The surface at stake here is a loop-rich face of a cold-shock DNA-binding domain protein from Pediococcus, and the binder set against it is a nanobody. Cold-shock domains are small folds known for binding single-stranded nucleic acids. Nothing below is a laboratory measurement: structures and outcomes alike are computed, and each effect on binding is a call based on how a structure prediction model scores the interface.

Target sequence: MGNLETGTVTSFDKTKGYGFIELDNGEKAFVHYSAVQSDDFKTLDENEVVQLMVAEGPKGLVAVKVFRKGEQD

Starting nanobody: QVQLQESGGGLVQAGGSLRLSCAASGSTFSSNDYGWYRQAPGKEREFVAAILSGGVAFYADSVKGRFTISRDNAKNTVYLQMNSLKPEDTAVYYCAVRIPASGGIIYWGQGTQVTVSS

A model of the two together, with the target as the first chain:
């Protein structure tokens, strides 16, 4: 499986559908809602802890897949 | 506590249109995210569409281009405009609310039946 990182959502603008996640190592990654691996609401909440896969994009790190941690069945 | 009441379901011929409404009460409407799900007999409930508090909307692939979700914050109401209906759209349609202030808990309405005949 790919390299999963852990990060905290620092912002998510529900008007534009994007935001930023700060990785545990202090790096910031851009996240668009389409990267959220959810079958329902593709959104993130400020201060939410997530797992993510990142890649280098033209403007820095980009979250390519984001898995929301906390929904317990 | 949030209460959701769906309306607008019914029987419609294939190719036709329906508009579903979901009236929300008991919570601050403008800060919540809303969506529509559906469940056909013998199938799992599936996601149809969602609209975030800021207005970003997204859709399941099976309905994209035919359905439009919208919200009217002044009326505390969410709508699902369904065009070009097909028999496979037949299902009970449920309004749902996601409440960020409550950790993203999702509540469901009672559902409204949509039946599309050929």
């Amino acid at each position: 499986m790919g390299n999963l990182e852990t990060g905290t959502v620092t912002s998510f603008d529900k008007t534009k559908g994007y935001g930023f996640i700060e990785l545990d190592n202090g790096e910031k990654a851009f996240v668009h809602y389409s990267a959220v691996q959810s079958d329902d609401f593709k959104t993130l909440d400020e201060n939410e802890v997530v797992q993510l896969m990142v890649a280098e994009g033209p403007k820095g790190l980009v979250a390519v897949k984001v898995f929301r941690k906390g929904e317990q069945d | 506590q949030v209460q959701l009441q769906e309306s607008g379901g019914g029987l419609v011929q294939a190719g036709g249109s329906l508009r579903l409404s979901c009236a929300a009460s008991g919570s601050t409407f403008s800060s919540n995210d809303y969506g529509w799900y559906r469940q056909a007999p013998g199938k799992e409930r599936e996601f149809v569409a969602a609209i975030l508090s800021g207005g970003v909307a997204f859709y399941a692939d099976s309905v994209k281009g035919r359905f439009t979700i919208s919200r009217d914050n002044a009326k505390n109401t969410v709508y699902l405009q369904m065009n070009s209906l097909k028999p496979e759209d037949t299902a009970v349609y449920y309004c749902a609310v996601r409440i960020p202030a409550s950790g993203g808990i999702i509540y469901w309405g009672q559902g409204t039946q949509v039946t599309v005949s050929s």

Residues are numbered sequentially along each chain, not by an antibody scheme. On the target, the face combines a basic loop (Lys14, Thr15, Lys16) with a second loop running from Asp39 to Thr43, with Phe41 in its middle. Phe12 and Gly17 lie on strands, Tyr33 on a helix, and Asp45 and Arg68 on further loops. It therefore offers both charges, two kinds of aromatic ring and exposed backbone. The starting nanobody is the first incumbent, and the model does not place it on this face with confidence, so its early contacts cannot be read.

## Round 1: Gly54 to Ser, Pro100 to His

Two substitutions enter together: Gly54 to Ser in CDR2 and Pro100 to His in CDR3. Neither old residue has a contact that can be trusted. The pair is predicted to be deleterious, and the incumbent stays. The variant has no reliable placement either, so the contacts offer no explanation, and the two effects cannot be separated.

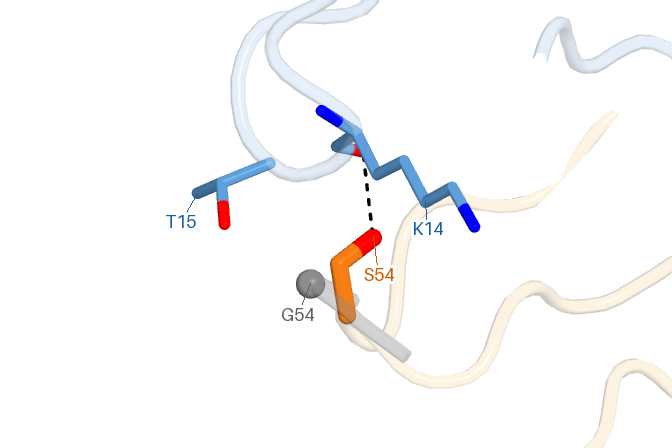
Close-up of Gly54 to Ser, old side chain in gray and new one in orange, with target residues Lys14 and Thr15 in blue. Here and below, any dashes link polar atoms that lie close in one sampled model; the text goes by what most predictions agree on, which may be fewer bonds.

## Round 2: Asp33 to Gly

Asp33, in CDR1, becomes Gly, which removes an acidic side chain. What Asp33 touches in the incumbent is still unclear. The substitution is predicted to be deleterious and is dropped. Contacts remain unreadable, but the loss of a negative charge facing a target rich in lysine is a plausible cause.

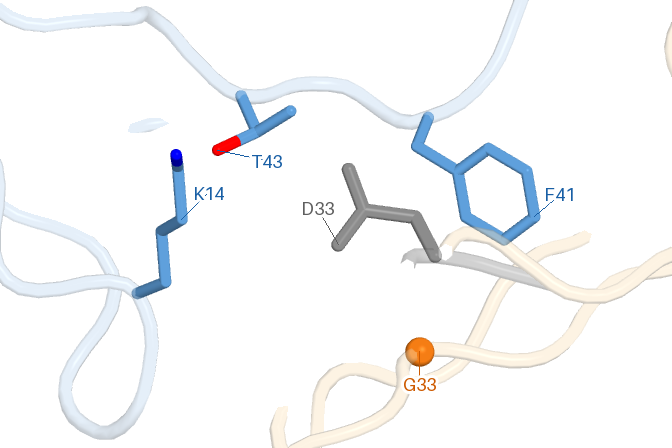
Close-up of Asp33 to Gly, with target residues Lys14, Phe41 and Thr43.

## Round 3: Phe58 to Tyr, Ile105 to Arg

Phe58 in CDR2 becomes Tyr, and Ile105 in CDR3 becomes Arg. Neither starting residue has a dependable contact. Together the substitutions are predicted to be beneficial, and both are carried forward in a new incumbent.

The model now commits to a pose. Tyr58 lies against the target's Tyr33 and Lys42, and its side chain hydrogen-bonds to the backbone of Lys42. Arg105 has no lasting contact with the target. The polar hydroxyl that Tyr adds probably helps, though the pair is untested as single changes.

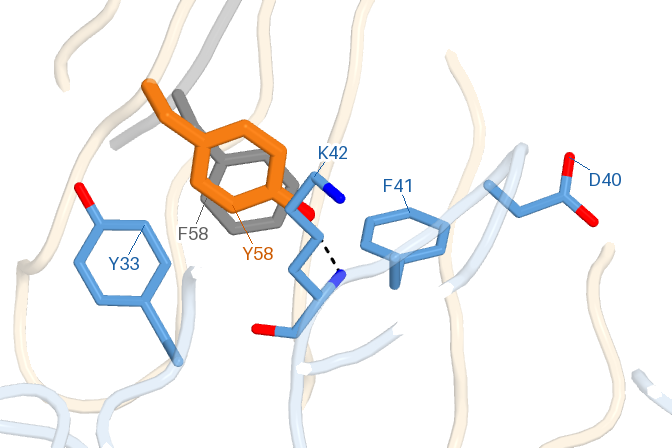
Close-up of Phe58 to Tyr, with target residues Tyr33, Asp40, Phe41 and Lys42.

## Round 4: Ser53 to Ala, Gly54 to Ala

Both substitutions fall in CDR2. In the incumbent, Ser53 grazes the target's Lys14, while Gly54 lightly meets Lys14 and Thr15. Changing both to Ala is predicted to be strongly deleterious, so the incumbent holds. The confident pose disappears. Ser53 loses a polar group and Gly54 gains a methyl, and this round cannot say which matters more.

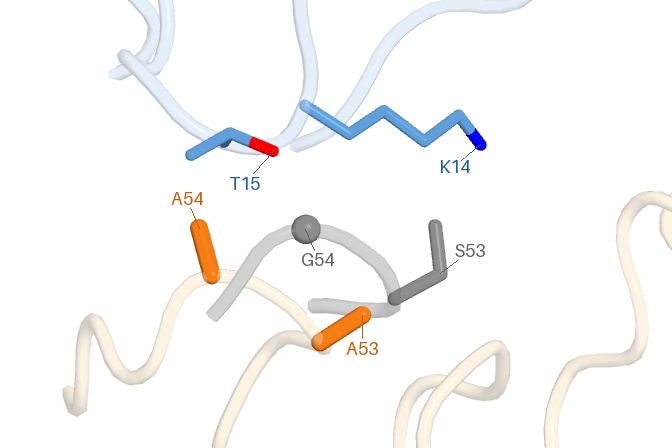
Close-up of Ser53 to Ala and Gly54 to Ala, with target residues Lys14 and Thr15.

## Round 5: Thr28 to Asn

Thr28, in CDR1, has no stable contact with the target; Asn takes its place. The substitution is predicted to be neutral, and the incumbent is kept. Asn28 finds no stable contact either, which fits a position outside the interface where one small polar residue replaces another.

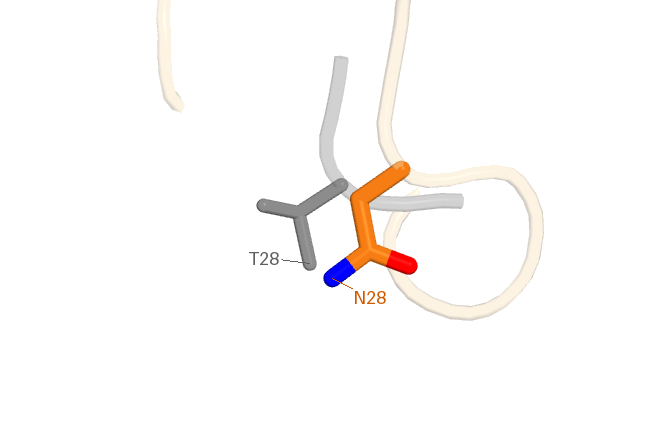
Close-up of Thr28 to Asn, with no target residue close enough to be drawn.

## Round 6: Gly54 to Asp, Ala57 to Thr

Gly54, lightly against Lys14 and Thr15, becomes Asp. Ala57, also in CDR2 and just touching the target's Tyr33, becomes Thr. The pair is predicted to be strongly deleterious and goes no further. No trustworthy pose remains. An acid near Lys14 might look attractive on charge alone, but any such gain does not rescue the pair; the added bulk at two tight contacts may be the problem.

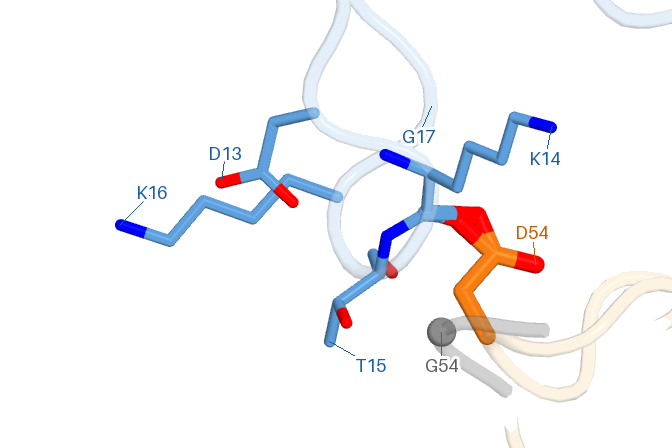
Close-up of Gly54 to Asp, with target residues Asp13, Lys14, Thr15, Lys16 and Gly17.

## Round 7: Gly54 to Arg, Arg98 to Leu

Gly54 now becomes Arg, while Arg98 in CDR3 becomes Leu. Arg98 is a busy residue: it forms a salt bridge with the target's Asp45 and lies along Phe41 and Thr43, despite having the like-charged Lys14 and Arg68 nearby. The pair is predicted to be strongly deleterious, leaving the incumbent in place. The interface is no longer confidently modelled. Leu cannot form the salt bridge, and Arg54 would bring positive charge toward Lys14; either could contribute.

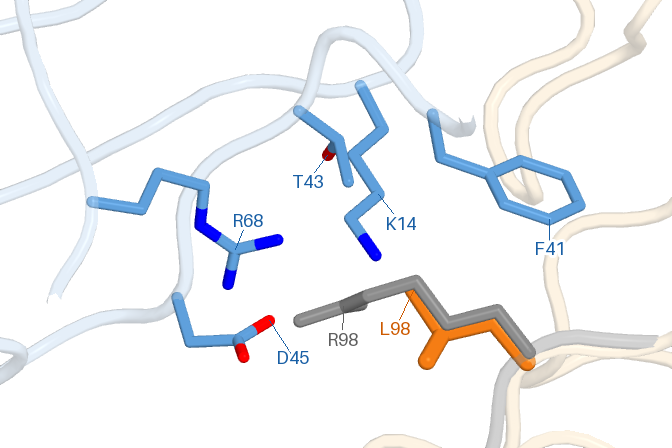
Close-up of Arg98 to Leu, the variant laid onto the earlier design's pose, with target residues Lys14, Phe41, Thr43, Asp45 and Arg68.

## Round 8: Ala50 to Leu, Tyr58 to Gln

Ala50, in CDR2, sits against the target's Phe41 and becomes Leu. Tyr58, with its contacts to Tyr33 and Lys42 and its hydrogen bond to the Lys42 backbone, becomes Gln. Together they are predicted to be deleterious, and the incumbent survives. The pose is lost. Gln is polar but has no aromatic ring to set against Tyr33, while Leu is bulkier than Ala, so blame cannot be assigned.

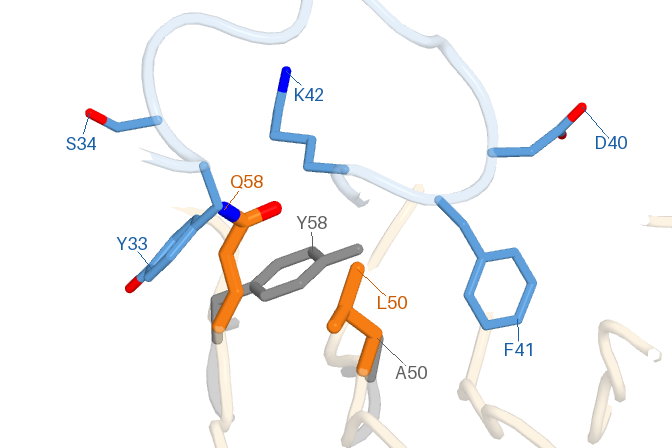
Close-up of Ala50 to Leu and Tyr58 to Gln, with target residues Tyr33, Ser34, Asp40, Phe41 and Lys42.

## Round 9: Gly35 to Leu

Gly35, at the CDR1 end of the interface, makes only light contact with the target's Phe41. Leu replaces it. This single substitution is predicted to be deleterious, and Gly35 stays. The model loses its confident placement, probably because a large side chain does not fit where glycine has none.

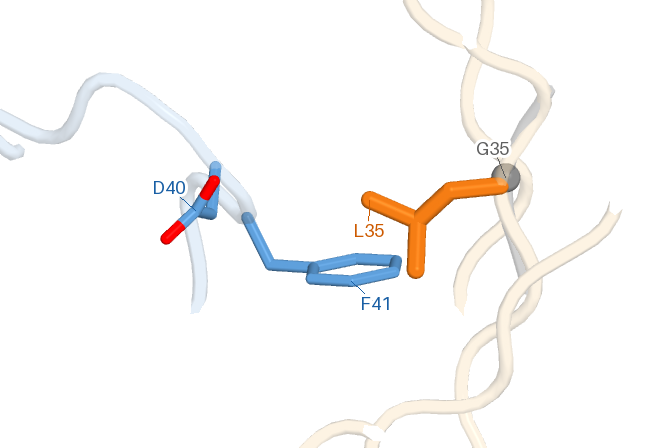
Close-up of Gly35 to Leu, the variant laid onto the earlier design's pose, with target residues Asp40 and Phe41.

## Round 10: Gly54 to Ala

Here Gly54, next to Lys14 and Thr15, becomes Ala with nothing else altered. The substitution is predicted to be strongly deleterious, and the incumbent is unchanged. Again no dependable pose emerges. Since Ala adds only a methyl group, the position seems intolerant of even a small side chain. This change alone could account for the result in round 4.

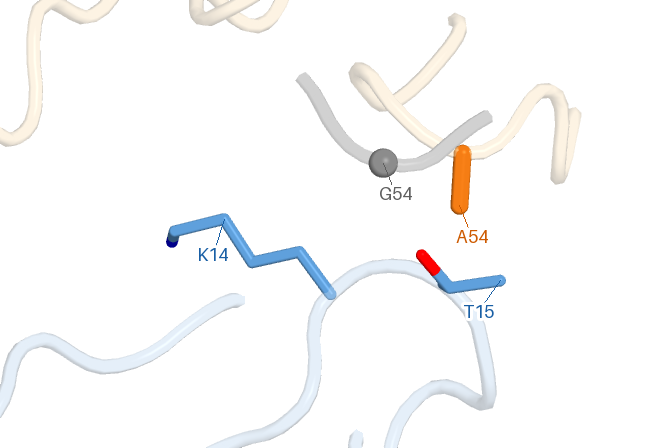
Close-up of Gly54 to Ala, with target residues Lys14 and Thr15.

## Round 11: Gly54 to Asp, Tyr58 to Phe

Gly54 becomes Asp again, this time alongside Tyr58 to Phe. The second substitution keeps the aromatic ring but removes the hydroxyl that lets Tyr58 hydrogen-bond to the Lys42 backbone. The pair is predicted to be strongly deleterious and is set aside. With no confident pose, the cost of the missing hydroxyl cannot be separated from that of the new acid.

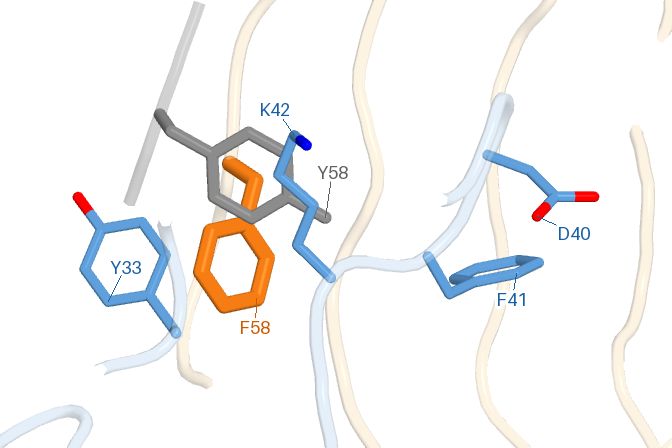
Close-up of Tyr58 to Phe, with target residues Tyr33, Asp40, Phe41 and Lys42.

## Round 12: Gly35 to Leu, Ala50 to Val

Both old residues face the target's Phe41, Gly35 lightly and Ala50 more closely. They become Leu and Val. The combination is predicted to be deleterious, so both small residues remain. The modelled interface is lost once more. Gly35 to Leu is already unfavorable by itself in round 9, so the separate effect of Val50 stays unknown.

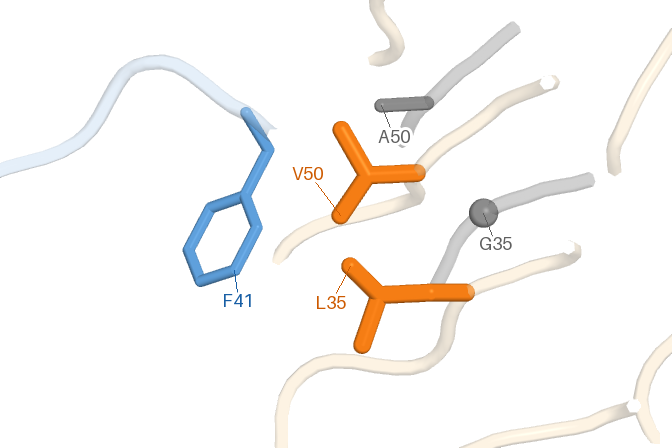
Close-up of Gly35 to Leu and Ala50 to Val, with target residue Phe41.

## Round 13: Pro100 to Ile, Ile106 to Phe

Both changes are in CDR3. Pro100 brushes the target's Lys14 and Asp45, and Ile106 rests on Asp40 and Phe41. They become Ile and Phe. The pair is predicted to be deleterious, and the incumbent continues. No reliable contacts can be read afterward. Phe106 is larger than the Ile it replaces and may crowd its site, but the change at Pro100 is not ruled out.

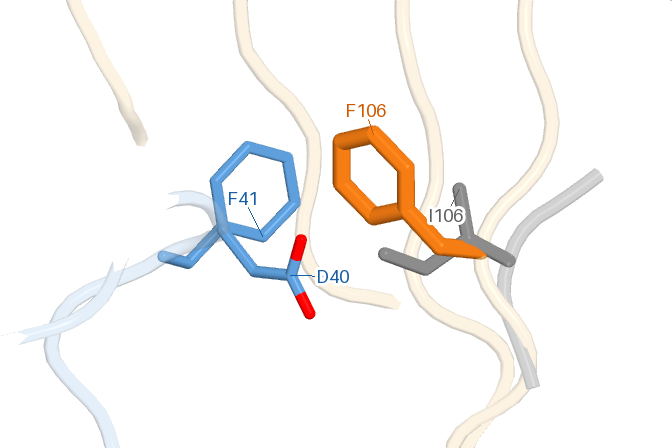
Close-up of Ile106 to Phe, with target residues Asp40 and Phe41.

## Round 14: Arg98 to Phe

Arg98, with its Asp45 salt bridge and its contacts to Phe41 and Thr43, becomes Phe on its own. The substitution is predicted to be strongly deleterious, and Arg98 is retained. The confident pose vanishes. Phe can offer hydrophobic surface but no positive charge for Asp45, which suggests the charge is worth more than the repulsion from nearby Lys14 and Arg68.

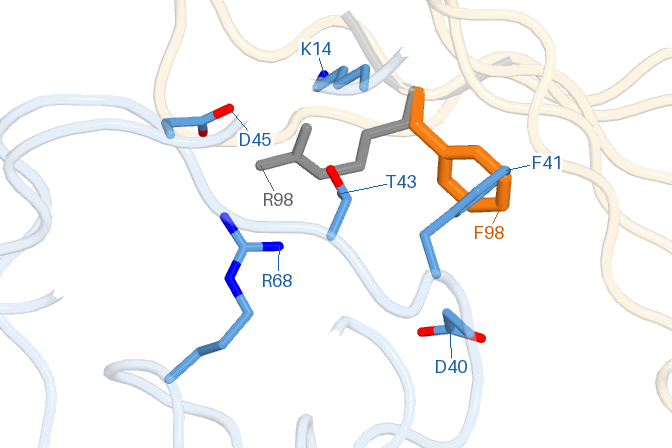
Close-up of Arg98 to Phe, the variant laid onto the earlier design's pose, with target residues Lys14, Asp40, Phe41, Thr43, Asp45 and Arg68.

## Round 15: Asp33 to Tyr, Tyr58 to Lys

With a pose in hand, the role of Asp33 is visible: it forms a salt bridge with the target's Lys14 and also lies against Phe41. It becomes Tyr, while Tyr58 becomes Lys. Together the substitutions are predicted to be deleterious and are not kept. The placement is no longer confident. One change removes the charge partner of Lys14, and the other puts a positive charge near Lys42, so both are reasonable suspects.

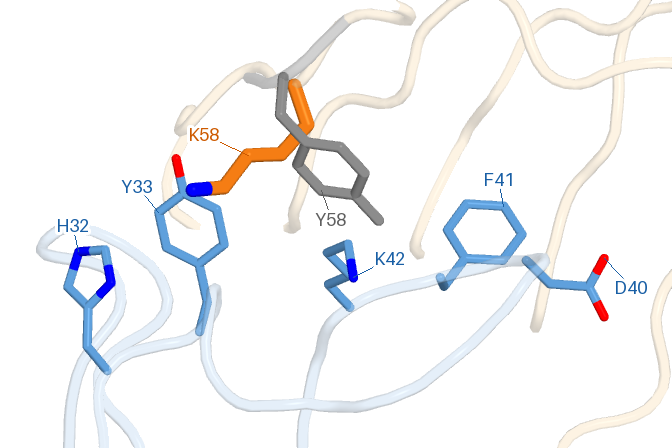
Close-up of Tyr58 to Lys, the variant laid onto the earlier design's pose, with target residues His32, Tyr33, Asp40, Phe41 and Lys42.

## Round 16: Val56 to Phe

Val56, in CDR2, rests on the target's Thr15, Lys16 and Tyr33. Phe replaces it. The substitution is predicted to be strongly beneficial, and Phe56 joins the incumbent.

Phe56 keeps all three neighbors and adds Gly17. Backbone-to-backbone hydrogen bonds with Lys14 also appear, from both Phe56 and the adjacent Gly55. The larger aromatic side chain likely covers more of this surface, including the ring of Tyr33.

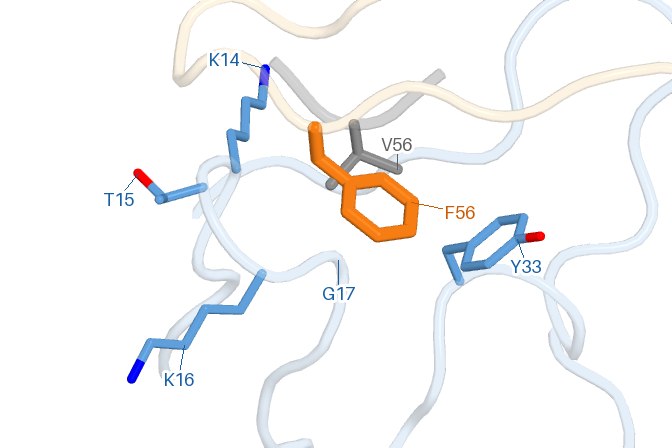
Close-up of Val56 to Phe, with target residues Lys14, Thr15, Lys16, Gly17 and Tyr33.

## Round 17: Tyr58 to Glu

Tyr58, still against Tyr33 and Lys42 and bonded to the Lys42 backbone, becomes Glu. This is predicted to be strongly deleterious, and Tyr58 stays. Glu58 still touches Tyr33 and Lys42, but the hydrogen bond is gone. A negative charge beside Lys42 evidently does not make up, in the model, for losing that bond and the aromatic ring.

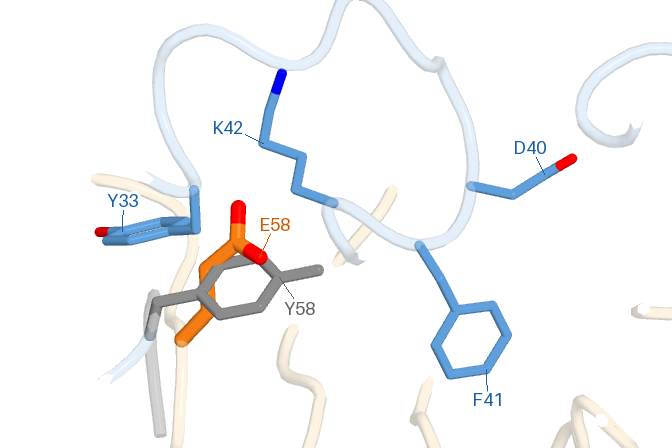
Close-up of Tyr58 to Glu, with target residues Tyr33, Asp40, Phe41 and Lys42.

## Round 18: Phe56 to Tyr, Ile106 to Leu

Phe56 becomes Tyr, and Ile106, resting on Asp40 and Phe41, becomes Leu. Both are close relatives of the residues they replace. Even so, the pair is predicted to be strongly deleterious, and the incumbent remains. Tyr56 and Leu106 keep their predecessors' contacts; the visible loss is Gly55's backbone hydrogen bond with Lys14. That may contribute, but it hardly explains so large a drop.

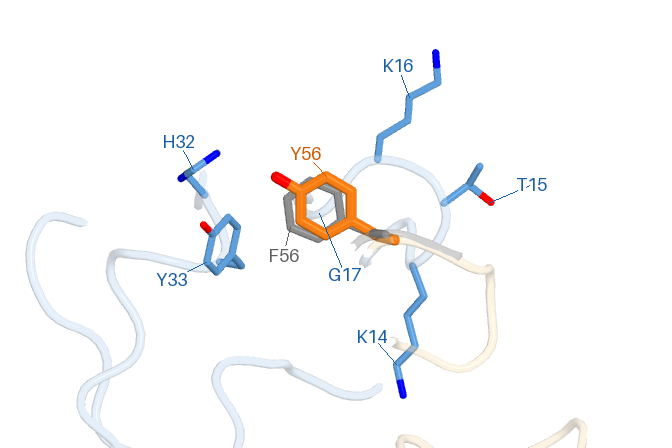
Close-up of Phe56 to Tyr, with target residues Lys14, Thr15, Lys16, Gly17, His32 and Tyr33.

## Round 19: Ser53 to Asn

Ser53, which only grazes the target's Lys14, becomes Asn, a larger polar residue. The substitution is predicted to be strongly deleterious, and Ser53 is kept. Asn53 makes the same slight contact with Lys14, so the contacts do not explain the result.

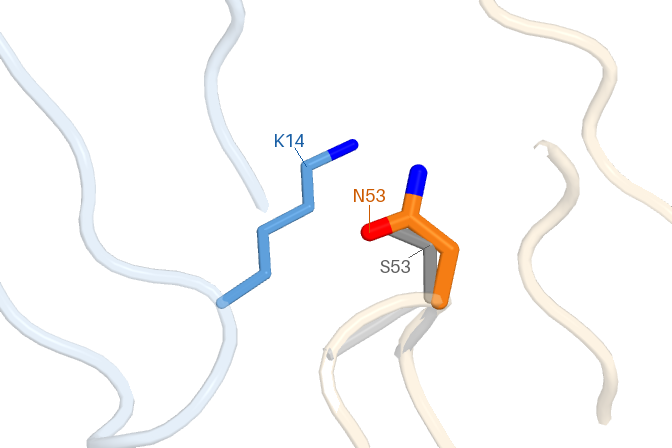
Close-up of Ser53 to Asn, with target residue Lys14.

## The design that stands

The overall best is the incumbent from round 16, which differs from the starting nanobody by Phe58 to Tyr, Ile105 to Arg and Val56 to Phe. It is predicted to be far better than the start, with a confidently modelled interface.

Final nanobody: QVQLQESGGGLVQAGGSLRLSCAASGSTFSSNDYGWYRQAPGKEREFVAAILSGGFAYYADSVKGRFTISRDNAKNTVYLQMNSLKPEDTAVYYCAVRIPASGGRIYWGQGTQVTVSS

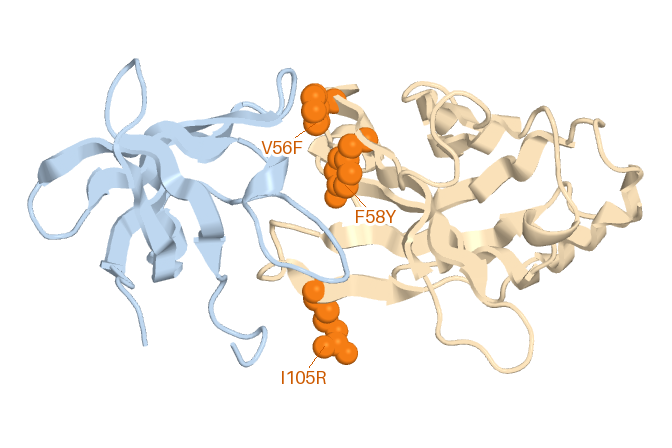
The whole final complex, target in pale blue and binder in pale orange, with the side chains that differ from the start as orange spheres.

## What this target wants from a binder

The predictions favor a binder that matches the target's charges, covers its aromatic residues and keeps its tightest contacts small. Arg98 answers Asp45, and neither Phe alone nor Leu in a pair replaces it. Asp33 answers Lys14; losing the acid is unfavorable each time, though one test precedes any confident pose and the other is paired.

In CDR2, position 56 favors a large aromatic residue over Val, with Phe covering the stretch from Thr15 to Gly17 and Tyr33. Tyr there is tested only alongside a change at Ile106, so its own cost is unknown. Position 58 favors Tyr, which combines an aromatic ring with a hydrogen bond to the Lys42 backbone. Glu is clearly unfavorable there, while Phe, Gln and Lys fail only in company.

Gly54 is best left bare: Ala alone is heavily penalized, and Ser, Asp and Arg do no better in pairs. Its backbone hydrogen-bonds to Thr15 in the final model. Gly35 should not become Leu, and Ser53 should not become Asn, although the reason for the latter is unclear. Ala50, against Phe41, and Ile106, against Asp40 and Phe41, are sensibly kept, but their replacements are never isolated. Thr28 lies outside the contacts and tolerates Asn, so changes there promise little.